# Shaping a minibinder against a Deinococcus 8-oxo-dGTP diphosphatase

A phenylalanine juts from a strand near the start of the target, 8-oxo-dGTP diphosphatase from Deinococcus, and both helices of a 74-residue minibinder meet it. Nothing here is measured in a lab: structures and outcomes alike come from prediction.

Target: MTATFYLIVWLVVQDESGRVLLGRRDGTGYMSGLWGLPGGRVERGEALMSAAVREVQEELGLRVEPDSLRPLGVSRFDIDGMQGTDFLFLTHVWAGAPTPLDHTSEVGWFAPNALPGDCLPWLPDVLEAHLTRGAWLTEQLDGVAGVRILSP

Starting binder: QTLKEIFDELFGEPVKKLLDIIDAAEEVNEAMEEAGGEDPELKEEMEELEEEYDEVMEEYAEAGEKFQELEAQQ

The two are predicted to dock like this:
């Protein structure tokens, strides 16, 4: 009997060939064992871009300047009794080598149109909408197939 | 004006509202657990927070359209 609103950031780290960096989730409460973007819940008092920078450093060991981030938009979700907002950011600039650290067992680079089959179920559609098509606002709802684009 | 400055100008207030809603929902959930899970006043409070969340999402849609307009002008 609880309703929780999640505020989450995800960071797309994209190389010059267009591949995106994923980590395989490990020991997480949410979909452990699947490939996903670096990211997580925004902490109290924390700016969104600061959260994205913190998460990618903690999980993958990369150093990213907040000023290098470009917002990719927002994906609202209300699925399986969990609702919240995913804020998506993009960077092409980082220091360090991707390393599986906190709650991460592997790292890998993937073309956004050829993601591993064992990735977060929503990730292919969200990347297609926000990264490839440039959509700003999408929804992920129970009983609706895919990701609904509300503001291209 | 930088993309970060444009983002902060358009989304600062909606983000703050969203964080306030999350804090309030956590307080309601804690009170509901103490009350054994079925308190009509707490359920009404949660419904009001859900309405506020929906309103913030409408604000995000409008801000996103404005952001895209300003970005395209650069």

Each step makes changes to the incumbent, the best binder so far, and is compared with it.

## Step 1

Q: What do D23E in helix 1 and F67Y and Q68R in helix 2 do together?

A: Predicted binding is much stronger. Glu23 keeps the salt bridge to target Arg44. Tyr67 stays on target Pro71 but leaves Trp136, which the long Arg68 now covers while retaining a hydrogen bond to the target's Pro152 backbone. No single change can be credited, and all three carry forward.

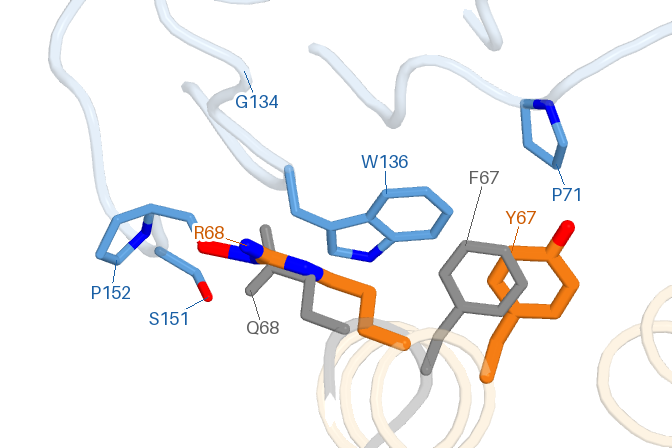
Q68R and F67Y near target Pro71, Trp136 and Pro152, with old side chains gray, new ones orange and target residues blue. These views use one predicted model apiece and draw its polar contacts as dashes; the text follows the consensus of the predictions, so the two can differ.

## Step 2

Q: How does the binder fare with L19F and M57I?

A: It is more likely to bind, by the model. In helix 1, Leu19 touches target Leu7 and Val42; the larger Phe19 also reaches Glu43 and Arg44, with a backbone hydrogen bond to the latter. In helix 2, Ile57 stays against target Arg76 and trades Thr85 for the nonpolar Leu137. Either could help, and both join the incumbent.

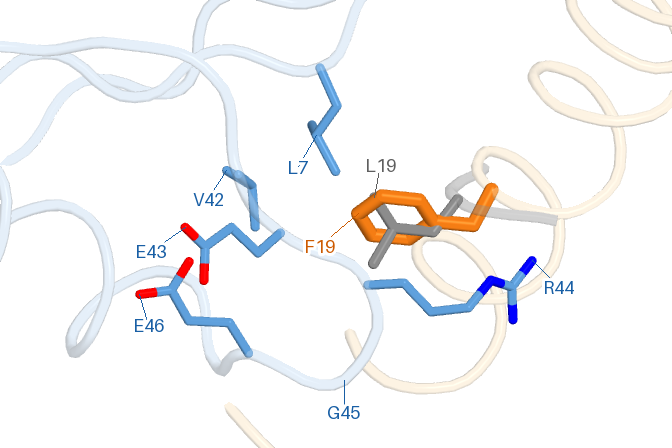
L19F beside target Leu7, Val42, Glu43 and Arg44.

## Step 3

Q: What follows from K4Y and Y67H?

A: The pair is predicted to destabilize the complex greatly and is dropped. Tyr4 touches target Asp67 instead of Met49 and Pro66, while His67 remains on target Pro71. Binder Phe7 and Phe11 both lose target Phe87, and Phe11 also loses Trp136, which suggests a loosened aromatic cluster.

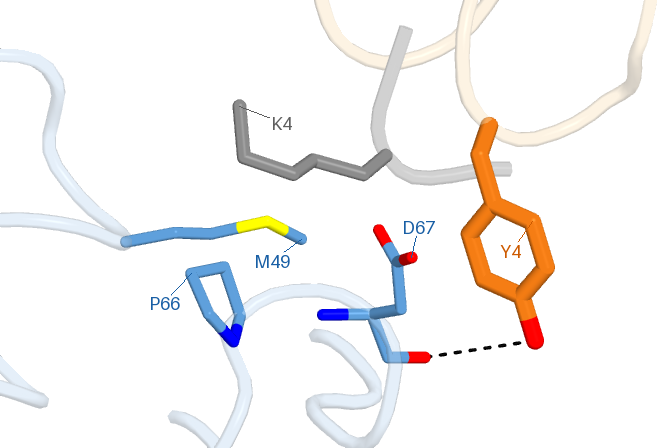
K4Y beside target Met49, Pro66 and Asp67.

## Step 4

Q: What is the effect of E50L in helix 2?

A: The result is expected to be a much weaker binder, so Glu50 stays. Both side chains rest on target Phe5, but leucine cannot make glutamate's hydrogen bond to target Gln83. Binder Phe7 and Phe11 also come off target Phe87. This spot seems to favor a polar group over extra hydrocarbon.

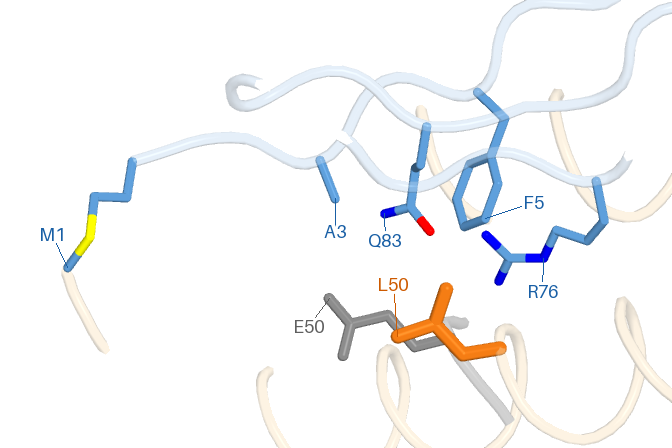
E50L near target Phe5 and Gln83.

## Step 5

Q: What happens with K4L, D20L and Y53I?

A: Predicted binding is far weaker, and the incumbent stands. Leu4 keeps target Met49 but loses Pro66, and Leu20 forfeits the salt bridge to target Arg44. Ile53 still meets target Phe5, but lacks tyrosine's hydrogen bonds to Thr85 and the Gly84 backbone. Any of these losses could contribute.

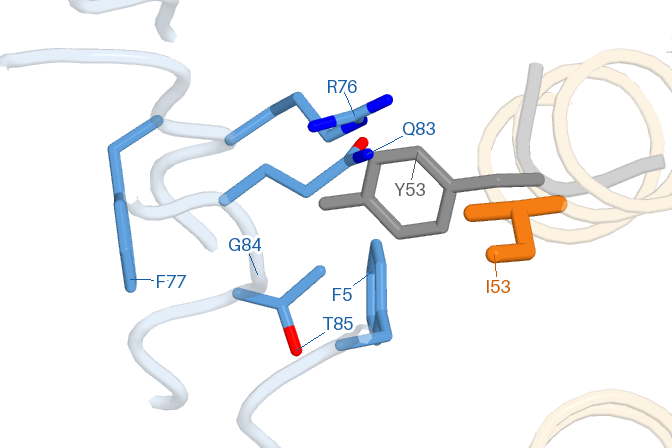
Y53I near target Phe5, Gly84 and Thr85.

## Step 6

Q: How do V15S, K16A and E50L play out?

A: They are predicted to be very damaging and are discarded. The small, polar Ser15 gives up valine's contact with target Leu48, Ala16 loses a faint touch on target Arg44, and Leu50 again lacks the bond to target Gln83. The binder also shifts position. Since E50L does badly alone, the other two cannot be judged.

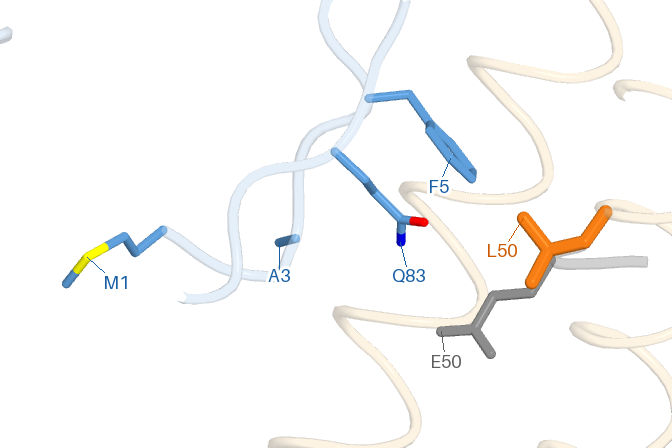
E50L with target Met1, Ala3, Phe5 and Gln83.

## Step 7

Q: What about V15I, E50K and D54Y?

A: This variant is less likely to bind, by the model, and is set aside. Ile15 preserves the contact with target Leu48. Lys50 lies on target Phe5 without bonding to Gln83, and Tyr54 only grazes target Arg76, whose salt bridge passes to binder Glu58. Removing two acids near that arginine may be the cost.

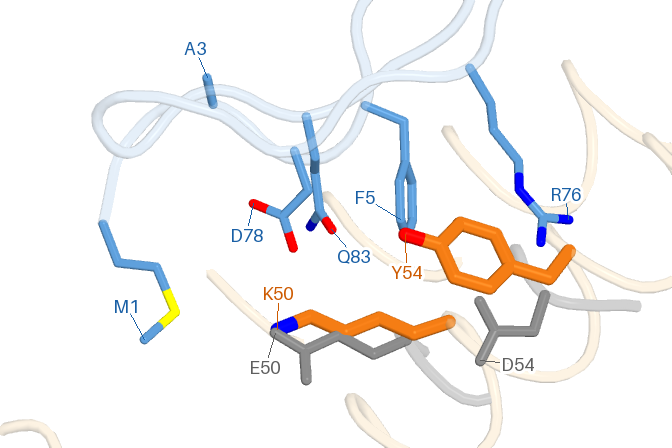
E50K and D54Y near target Phe5, Arg76, Asp78 and Gln83.

## Step 8

Q: Where do F19L, Y60L and R68E lead?

A: Predicted binding is about the same, and the incumbent remains. Leu19 retains only target Leu7. Leu60 keeps target Phe87 and the backbone bond to Trp136 but loses Val74 and Thr85, while Glu68 merely brushes target Trp136 and Pro152. The contacts do not explain why these losses cost so little.

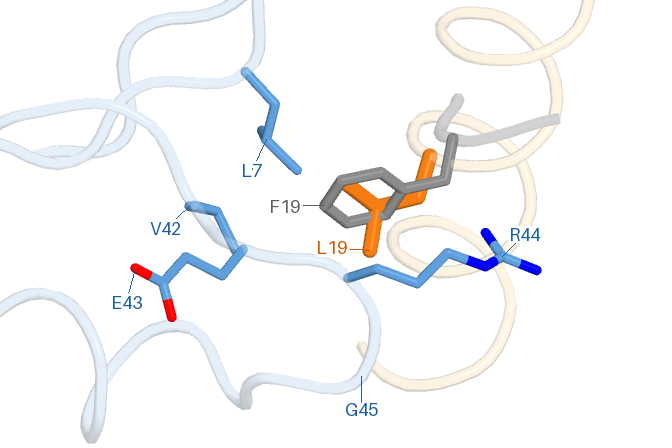
F19L beside target Leu7, Val42, Glu43 and Arg44.

## Step 9

Q: What does L18H do in helix 1?

A: It is predicted to stabilize the complex and enters the incumbent. Leu18 touches only target Leu7. His18 keeps that contact, adds target Phe5 and hydrogen-bonds to its backbone. Histidine probably satisfies a polar group on the strand that leucine cannot.

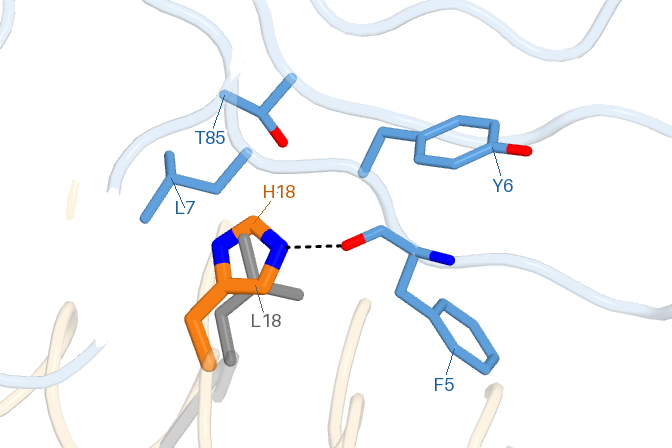
L18H against target Phe5, Tyr6, Leu7 and Thr85.

## Step 10

Q: How does N29I in helix 1 compare?

A: It is predicted to be tolerated, without displacing the incumbent. Asn29 touches target Thr2 and hydrogen-bonds to the Ala3 backbone, whereas Ile29 just skims Thr2 and Thr4. That bond near the target's chain end appears dispensable.

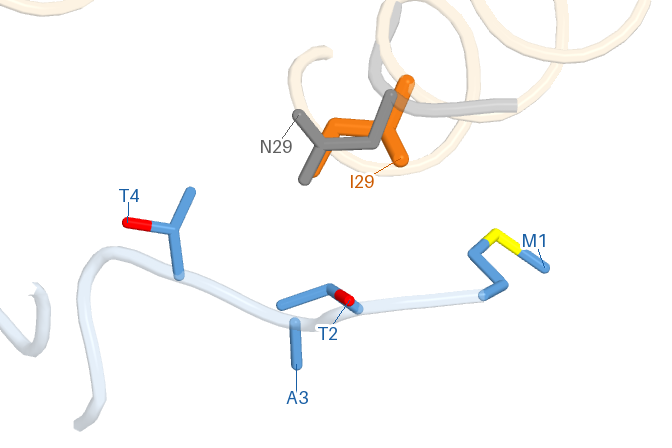
N29I near target Thr2, Ala3 and Thr4.

## Step 11

Q: What comes of V15A and H18Y?

A: A much weaker binder is expected, so neither is kept. The short Ala15 loses target Leu48. Tyr18 holds target Leu7 but loses Phe5 and the backbone bond, perhaps because its hydroxyl reaches too far. Binder Phe7 also leaves target Leu48. The blame cannot be divided between the two changes.

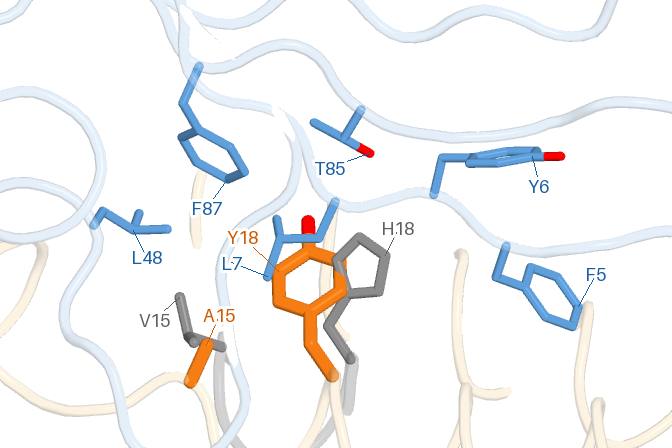
H18Y and V15A near target Phe5, Leu7, Leu48 and Phe87.

## Step 12

Q: What is the outcome of K4W?

A: Predicted binding hardly moves, and Lys4 stays. Trp4 keeps target Pro66 and exchanges Met49 for Asp67. This end of helix 1 evidently has room for a large ring, though no clear use for one.

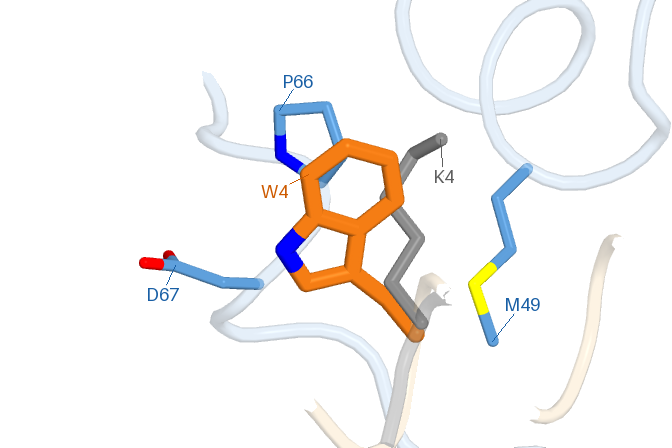
K4W beside target Met49, Pro66 and Asp67.

## Step 13

Q: And H18Q?

A: The variant is about as likely to bind, by the model, so His18 remains. Gln18 no longer packs against target Phe5, but keeps Leu7 and the Phe5 backbone bond, and adds hydrogen bonds to Thr85 and the Tyr6 backbone. Bonding to this strand, which both residues do, seems to matter more than having a ring.

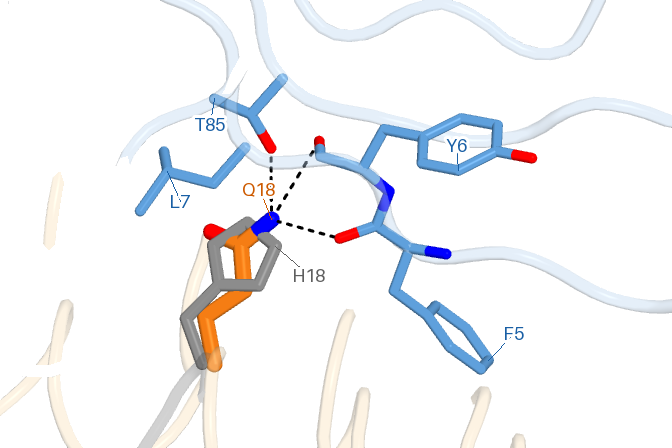
H18Q against target Phe5, Tyr6, Leu7 and Thr85.

## Step 14

Q: What results from F19A, E45Q and I57M?

A: The trio is predicted to be tolerated but is not adopted. Ala19 sheds phenylalanine's contacts, save a faint one with target Arg44. Binder position 45 has no lasting target contact either way, and Met57 swaps target Leu137 for Thr85. Both gains in contact from step 2 disappear here, so contacts alone do not explain that earlier improvement.

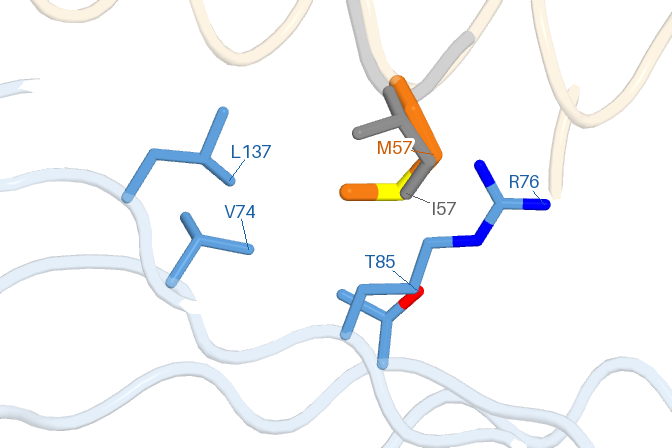
I57M near target Arg76, Thr85 and Leu137.

## Step 15

Q: What does E50D do?

A: Predicted binding is essentially unchanged, and Glu50 is retained. Glutamate rests on target Phe5, while the shorter aspartate only grazes Phe5 and Gln83. Set beside leucine's result, this suggests that an acidic or polar group counts for more than packing.

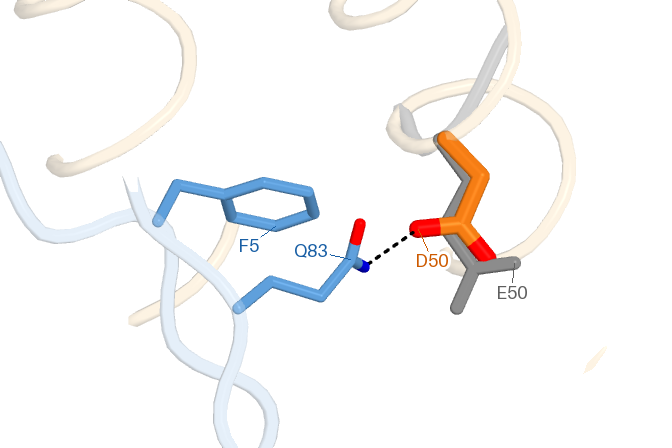
E50D near target Phe5 and Gln83.

## Step 16

Q: What if E50D is combined with D54G?

A: The model expects a similar binder, and the incumbent holds. Asp50 leaves target Phe5 and hydrogen-bonds to Gln83, while Gly54 gives up the salt bridge to target Arg76. That bridge appears optional, at least with an acid at binder position 50.

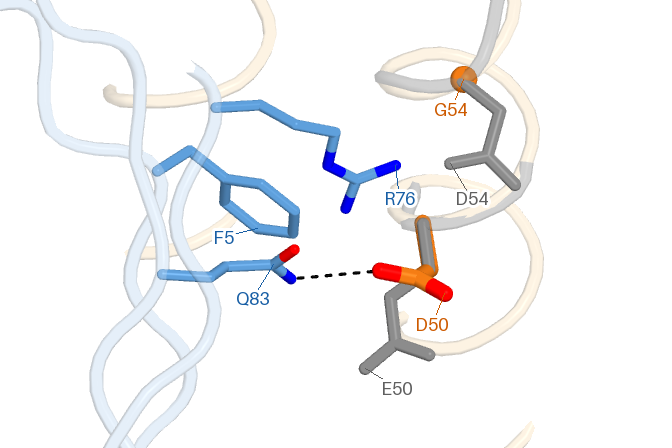
E50D and D54G near target Phe5, Arg76 and Gln83.

## Step 17

Q: How does I57V fare?

A: It is predicted to be neutral, so Ile57 stays. Valine touches the same target residues, Arg76 and Leu137, and the missing methylene seems to matter little.

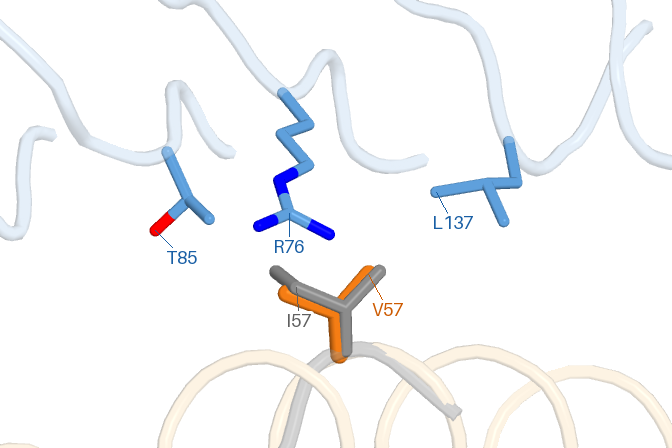
I57V near target Arg76, Thr85 and Leu137.

## What this target wants

The best design is the incumbent from step 9, carrying L18H, L19F, D23E, M57I, F67Y and Q68R. Its interface is modelled with confidence, and its predicted binding is much stronger than at the start.

Final binder: QTLKEIFDELFGEPVKKHFDIIEAAEEVNEAMEEAGGEDPELKEEMEELEEEYDEVIEEYAEAGEKYRELEAQQ

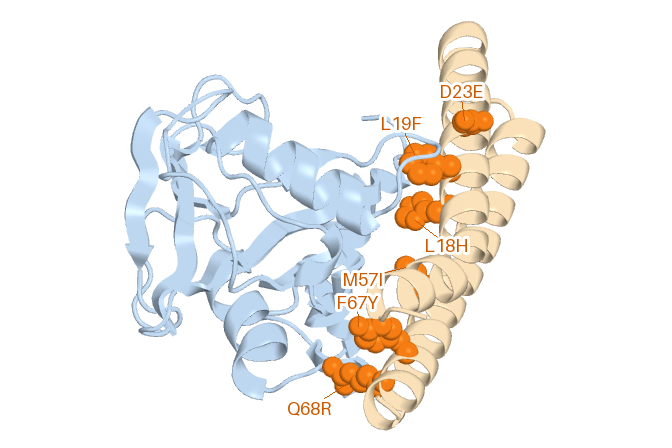
The final complex, with the target pale blue, the binder pale orange and side chains that differ from the start as orange spheres.

The predictions favor nonpolar cover from binder Phe7, Phe11 and Val15 over the target's Leu48, Phe87 and Trp136 region, though Phe7 and Phe11 are never varied. They also favor polar partners around target Phe5: histidine or glutamine at binder position 18, and glutamate or aspartate at 50.

The best design also sets Tyr53 against target Gly84 and Thr85, Asp20 and Glu23 against target Arg44, and Tyr67 and Arg68 against target Pro71 and Trp136, but none is tested alone. Binder positions 19, 29, 54, 57 and 60 accept some substitutions, and position 4 accepts tryptophan.

The clearest thing to avoid is leucine at binder position 50. The predictions also disfavor combinations that shrink Val15, place tyrosine at 18, remove both acids at 50 and 54, pair K4Y with Y67H, or strip the polar groups from Asp20 and Tyr53.